# Side-chain variants of an antibody Fv against SirA

The target is the response regulator SirA from Actinomycetota.

Target sequence: MKEIDARGLLCPLPIINLGKAMSQCESGDELLLHSDDPATQSDLNAWSRMTGNTVNPITATSFLIVKK

Starting Fv, with VH and VL each numbered sequentially: VH: EVQLLESGGGLVQPGGSLRLSCAASGFTFSSYYMSWVRQAPGKGLEWVSSIARGRDATYYADSVKGRFTISRDNSKNTLYLQMNSLRAEDTAVYYCAREADSYPDDPDGIAVWGQGTTVTVSS VL: QAVLTQPASLSASPGASASLTCTLRSGFNVFFSAIYWYQQKPGSPPQYLLRYFRDSYKQQGSGVPSRFSGSKDASANAGILLISGLQSEDEADYYCMIYDSNDQVFGGGTKLTVL

Every structure and every effect on binding reported here comes from computation rather than experiment.

## 1. VH A52V, VH R55K and VL R54K

The starting Fv is the first template, the design that is edited and used for comparison. In it, VH A52 and VH R55 rest against target P38, while VH R55 and VL R54 form salt bridges with target D37 and E30, respectively. Scoring of the candidate with VH A52V, VH R55K and VL R54K places its predicted binding below the template's.

No reliable pose emerges, and the edits are dropped. Lysine keeps arginine's charge with less reach, and valine may crowd target P38, but these effects cannot be separated here.

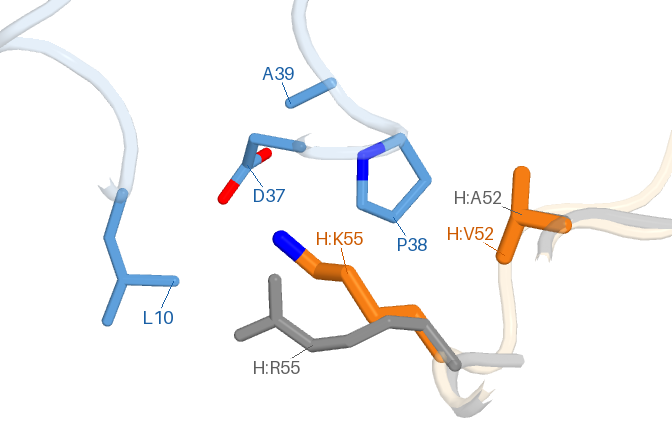
VH R55K and A52V are laid onto the template's pose near target D37 and P38, with old side chains gray, new ones orange and target residues blue. Here and below, any dashes link polar atoms that lie close in one sampled model; the text goes by what most predictions agree on, which may be fewer bonds.

## 2. VL R54F

VL R54F puts an aromatic ring in place of the CDR-L2 arginine that pairs with target E30. The change is predicted to hurt binding and is not kept. The ring's contacts are uncertain, but phenylalanine cannot form a salt bridge, which probably accounts for the loss.

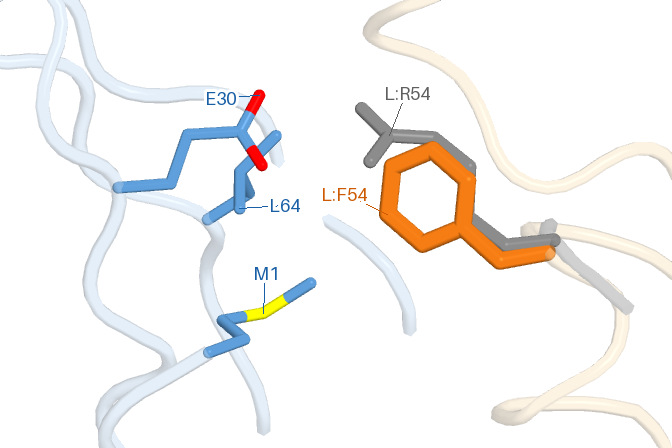
VL R54F is overlaid on the template's pose beside target M1, E30 and L64.

## 3. VL R54K

VL R54K, now alone, offers target E30 an amine instead of a guanidinium group. Under this edit, interaction with the target is expected to be disfavoured, so arginine stays. The complex is not reliably placed, but charge alone seems insufficient: arginine's length and its ability to donate paired hydrogen bonds to a carboxylate may both matter.

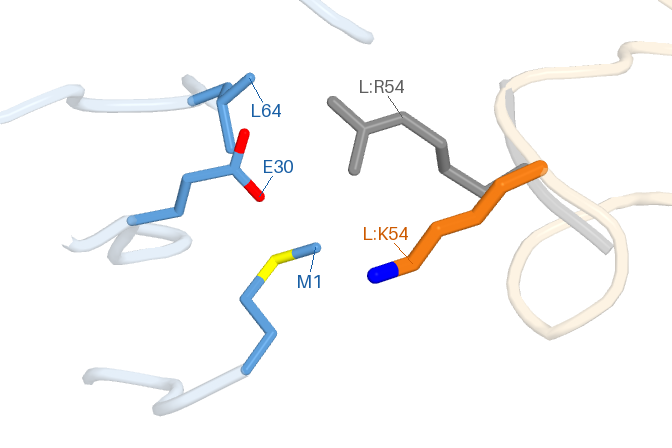
VL R54K is set onto the template's pose with target M1, E30 and L64.

## 4. VH Y33F

VH Y33F removes the hydroxyl from a CDR-H1 ring lying against target A60 and T61. Predicted binding comes out about level with the template, which is retained. Phenylalanine touches the same residues, suggesting that the ring supplies the contact and the hydroxyl adds little.

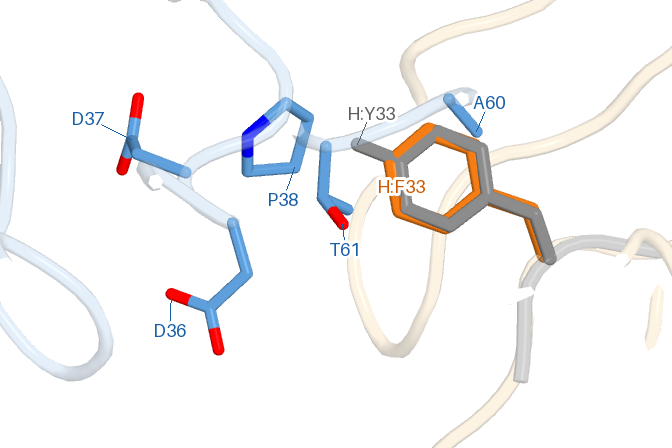
VH Y33F is shown with target P38, A60 and T61.

## 5. VL S101D

VL S101D replaces a CDR-L3 serine that contacts target Q41. The change greatly hurts predicted binding and is discarded. With no dependable pose, the cause can only be inferred: a carboxylate is costly to strip of water, and the neutral amide of target Q41 offers no compensating charge.

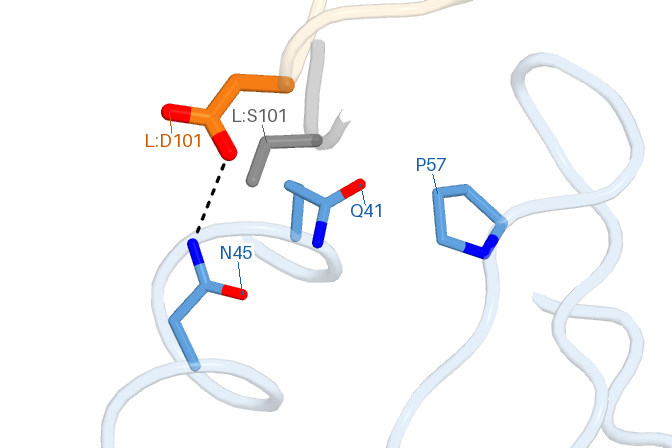
VL S101D appears beside target Q41, N45 and P57.

## 6. VL R54K and VL S101D

This candidate combines VL R54K and VL S101D, altering the partners of target E30 and Q41. Interaction is predicted to be strongly disfavoured, and the template stands. The binding geometry is unresolved, but each edit is unfavourable alone and neither appears to rescue the other.

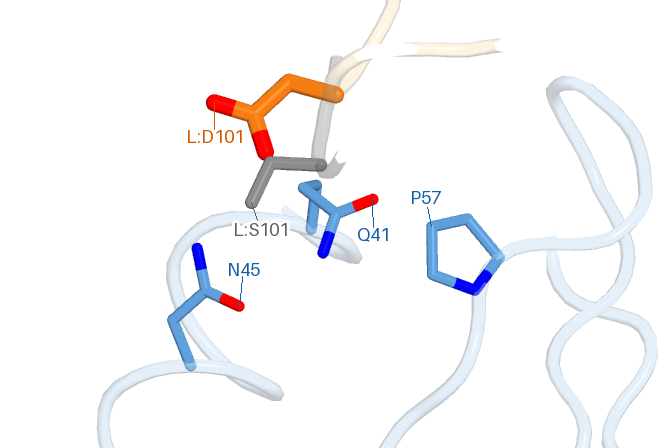
The VL S101D edit of this pair is drawn with target Q41, N45 and P57.

## 7. VH Y103E, VL R54S and VL Y57R

VH Y103E replaces a CDR-H3 ring touching target D5, R7 and H34. In CDR-L2, VL R54S removes the partner of target E30, and VL Y57R replaces a ring lying on target L32 and I58. Computed binding falls far below the template's, and none of the edits is kept.

The new contacts cannot be assigned. The lost salt bridge, an acid near target D5 and a charge against hydrophobic side chains could each contribute.

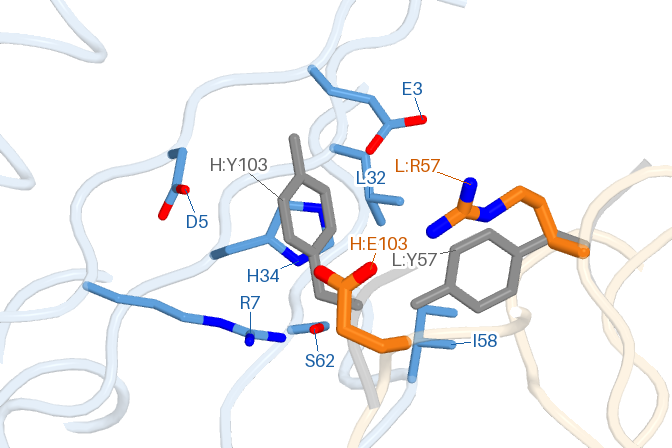
VL Y57R and VH Y103E are laid onto the template's pose near target D5, R7, L32, H34 and I58.

## 8. VH Y33L

VH Y33L exchanges the ring against target A60 and T61 for a branched aliphatic group. The change weakens modelled binding, so tyrosine remains. Leucine's placement is uncertain, but the tolerance for phenylalanine suggests that this target loop suits a flat ring more than hydrophobic bulk in general.

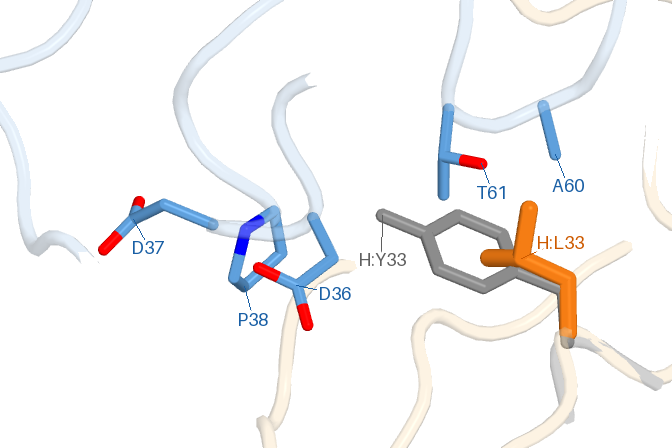
VH Y33L is superimposed on the template's pose by target P38, A60 and T61.

## 9. VL S101Y

VL S101Y puts a large aromatic residue where serine meets target Q41. Interaction is expected to be disfavoured, and the edit is set aside. Modelling settles on no clear arrangement. Together with the larger penalty for aspartate, the result suggests a site that prefers a small, uncharged residue.

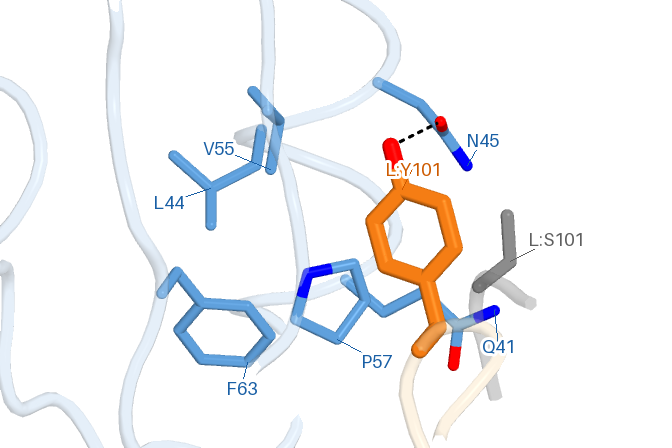
VL S101Y is shown among target Q41, L44, N45 and P57.

## 10. VL V30L and VL R54F

VL V30L enlarges a CDR-L1 residue with no persistent target contact, while VL R54F removes the salt bridge to target E30. The prediction places the pair far below the template, which is unchanged.

No trustworthy pose is available. Because the loss exceeds that of VL R54F alone, leucine seems to add a cost in this background, perhaps by disturbing its own loop.

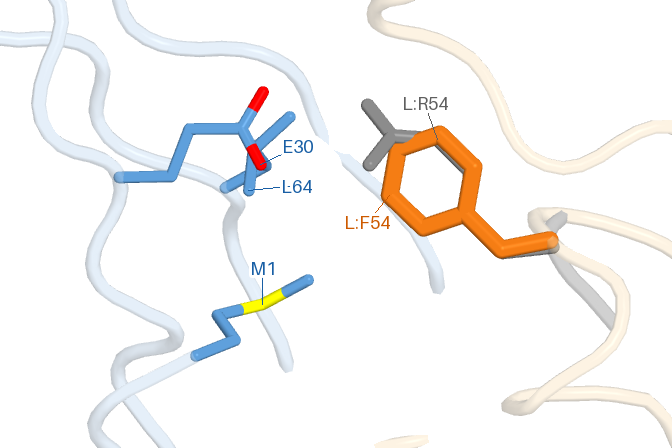
The VL R54F edit of this pair is laid onto the template's pose near target M1, E30 and L64.

## 11. VL F32Y

VL F32Y adds a hydroxyl to the CDR-L1 ring that covers target N56, L64 and V66. The change is predicted to help binding greatly, and this candidate becomes the template.

Tyrosine keeps the same neighbours, while elsewhere VH Y103 loses touch with target D5. These contacts do not explain the gain. A ring with a polar tip may suit a patch where hydrophobic residues adjoin an asparagine, but no new hydrogen bond is seen.

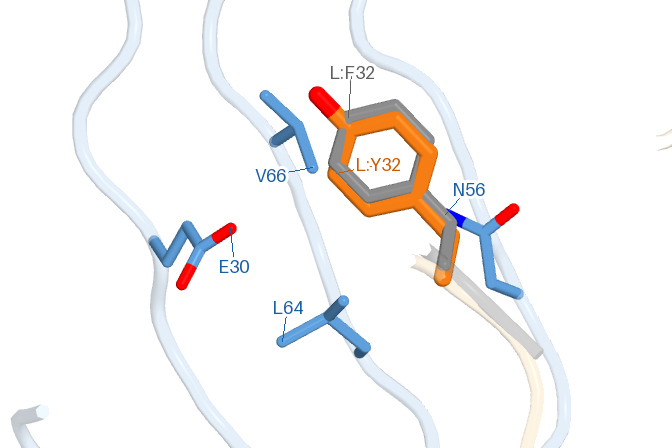
VL F32Y is drawn with target N56, L64 and V66.

## 12. VH A100P

VH A100P alters a CDR-H3 alanine that only grazes target T59. Under this edit, modelled interaction is strongly disfavoured, so alanine is retained.

Proline makes no lasting target contact, and the adjacent VH D101 loses its hydrogen bond to target T61. Proline restricts the backbone and lacks an amide hydrogen, so it probably reshapes the loop that presents this neighbour.

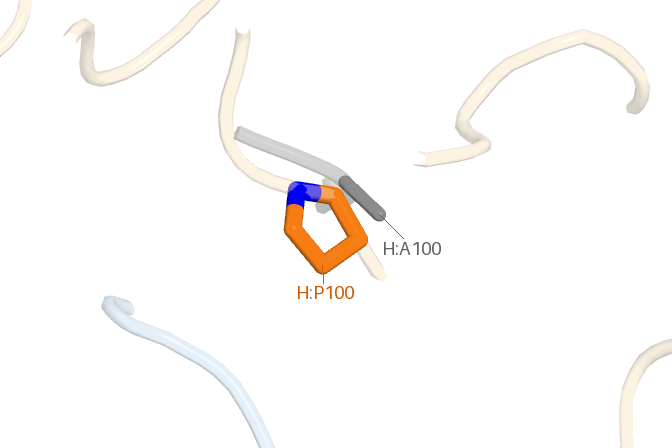
VH A100P is shown with no target residue near enough to draw.

## 13. VL Y32N, VL R54G and VL Y99K

VL Y32N removes the ring on target N56, L64 and V66, and VL R54G removes the bridge to target E30. VL Y99K replaces a CDR-L3 tyrosine against target P57, T59 and A60. Scoring puts predicted binding far below the template's, and all three edits are dropped.

The pose is indeterminate. Earlier candidates show VL positions 32 and 54 to be sensitive, so the loss says little about the lysine itself.

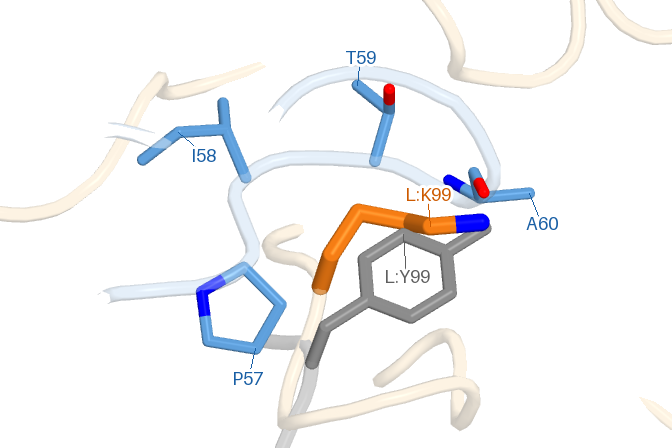
VL Y99K appears with target P57, I58, T59 and A60.

## 14. VL F31R and VL F53L

VL F31R replaces a CDR-L1 ring in marginal contact with target E30, and VL F53L trims a CDR-L2 residue resting on target I58 and L64. Together they help predicted binding, and both enter the template.

VL R31 forms a salt bridge with target E30, VL L53 preserves the hydrophobic contacts, and VL Y57 now reaches target M1. The added charge pair or a better fit of leucine could be responsible, but neither edit is tested alone.

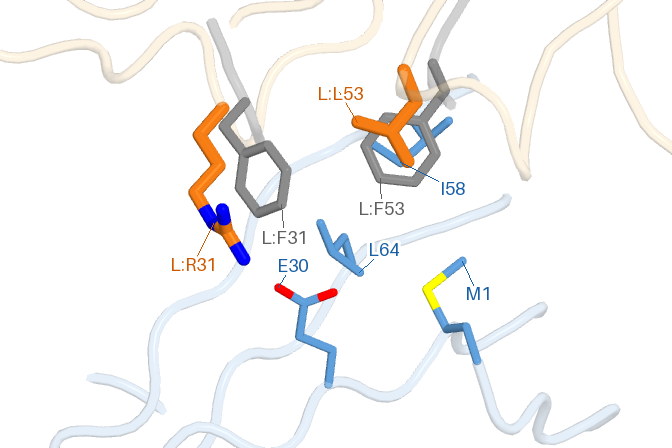
VL F53L and F31R are shown with target M1, E30, I58 and L64.

## 15. VL R31S, VL Y57M and VL Y99R

VL R31S replaces the arginine newly paired with target E30. VL Y57M changes the ring on target M1 and L32, and VL Y99R the ring along target P57, I58, T59 and A60. Under these edits, interaction is expected to be favoured, and all three are carried forward.

VL S31 has no stable target contact, VL M57 still meets target M1 and L32, and VL R99 lies along target P57, T59 and A60. Elsewhere, framework residue VL R51 gains contact with target I58, and VL S101 forms a hydrogen bond to target N45. Flexible side chains may let VL settle more closely, outweighing the lost salt bridge, though no single edit can be credited.

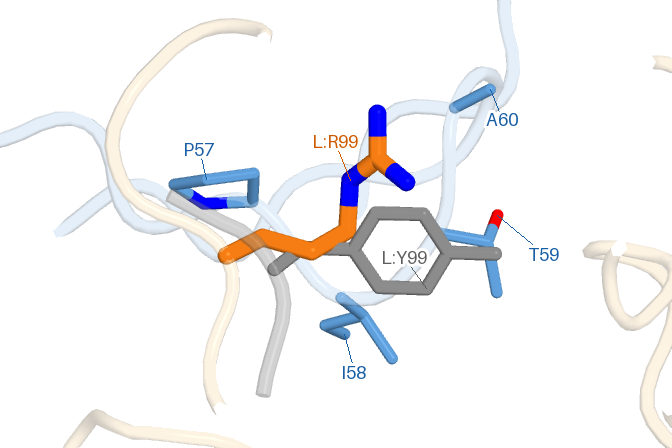
VL Y99R is drawn beside target P57, I58, T59 and A60.

## The resulting design and what the predictions favour

Candidate 15 is the best overall, with predicted binding far above that of the starting Fv. It differs from the start by VL F31S, F32Y, F53L, Y57M and Y99R.

Final sequence: VH: EVQLLESGGGLVQPGGSLRLSCAASGFTFSSYYMSWVRQAPGKGLEWVSSIARGRDATYYADSVKGRFTISRDNSKNTLYLQMNSLRAEDTAVYYCAREADSYPDDPDGIAVWGQGTTVTVSS VL: QAVLTQPASLSASPGASASLTCTLRSGFNVSYSAIYWYQQKPGSPPQYLLRYLRDSMKQQGSGVPSRFSGSKDASANAGILLISGLQSEDEADYYCMIRDSNDQVFGGGTKLTVL

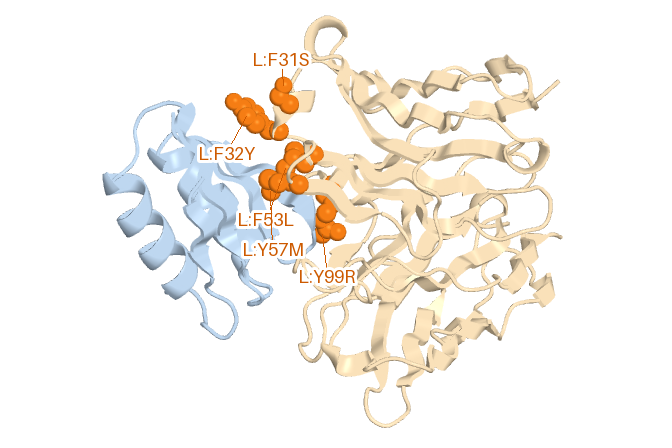
The whole final complex shows the target in pale blue and the Fv in pale orange, with side chains that differ from the start as orange spheres.

The predictions favour a VL that covers the target's hydrophobic strand residues L32, I58, L64 and V66. Tyrosine at VL 32 gives the only gain traceable to a single edit. Leucine at VL 53, methionine at VL 57 and arginine at VL 99 can replace aromatic rings, although each is supported only in combination. Around this patch, VL 54 calls for arginine against target E30, and VL 101 for a small, neutral, polar residue beside target Q41 and N45. An extra salt bridge from VL 31 appears dispensable.

On VH, the predictions favour an aromatic ring at position 33 against target A60 and T61. VH R53 and R55 pair with target D36 and D37, and the small VH A52 and A57 sit against target P38. VH Y59 and VL Y36 form hydrogen bonds to the target backbone at P38 and I58, respectively. Apart from VH 33, none of these positions is varied alone.

The edits to avoid, by prediction, are replacement of VL R54, even with lysine, an acidic or bulky residue at VL 101, leucine at VH 33, proline at VH 100 and possibly leucine at VL 30.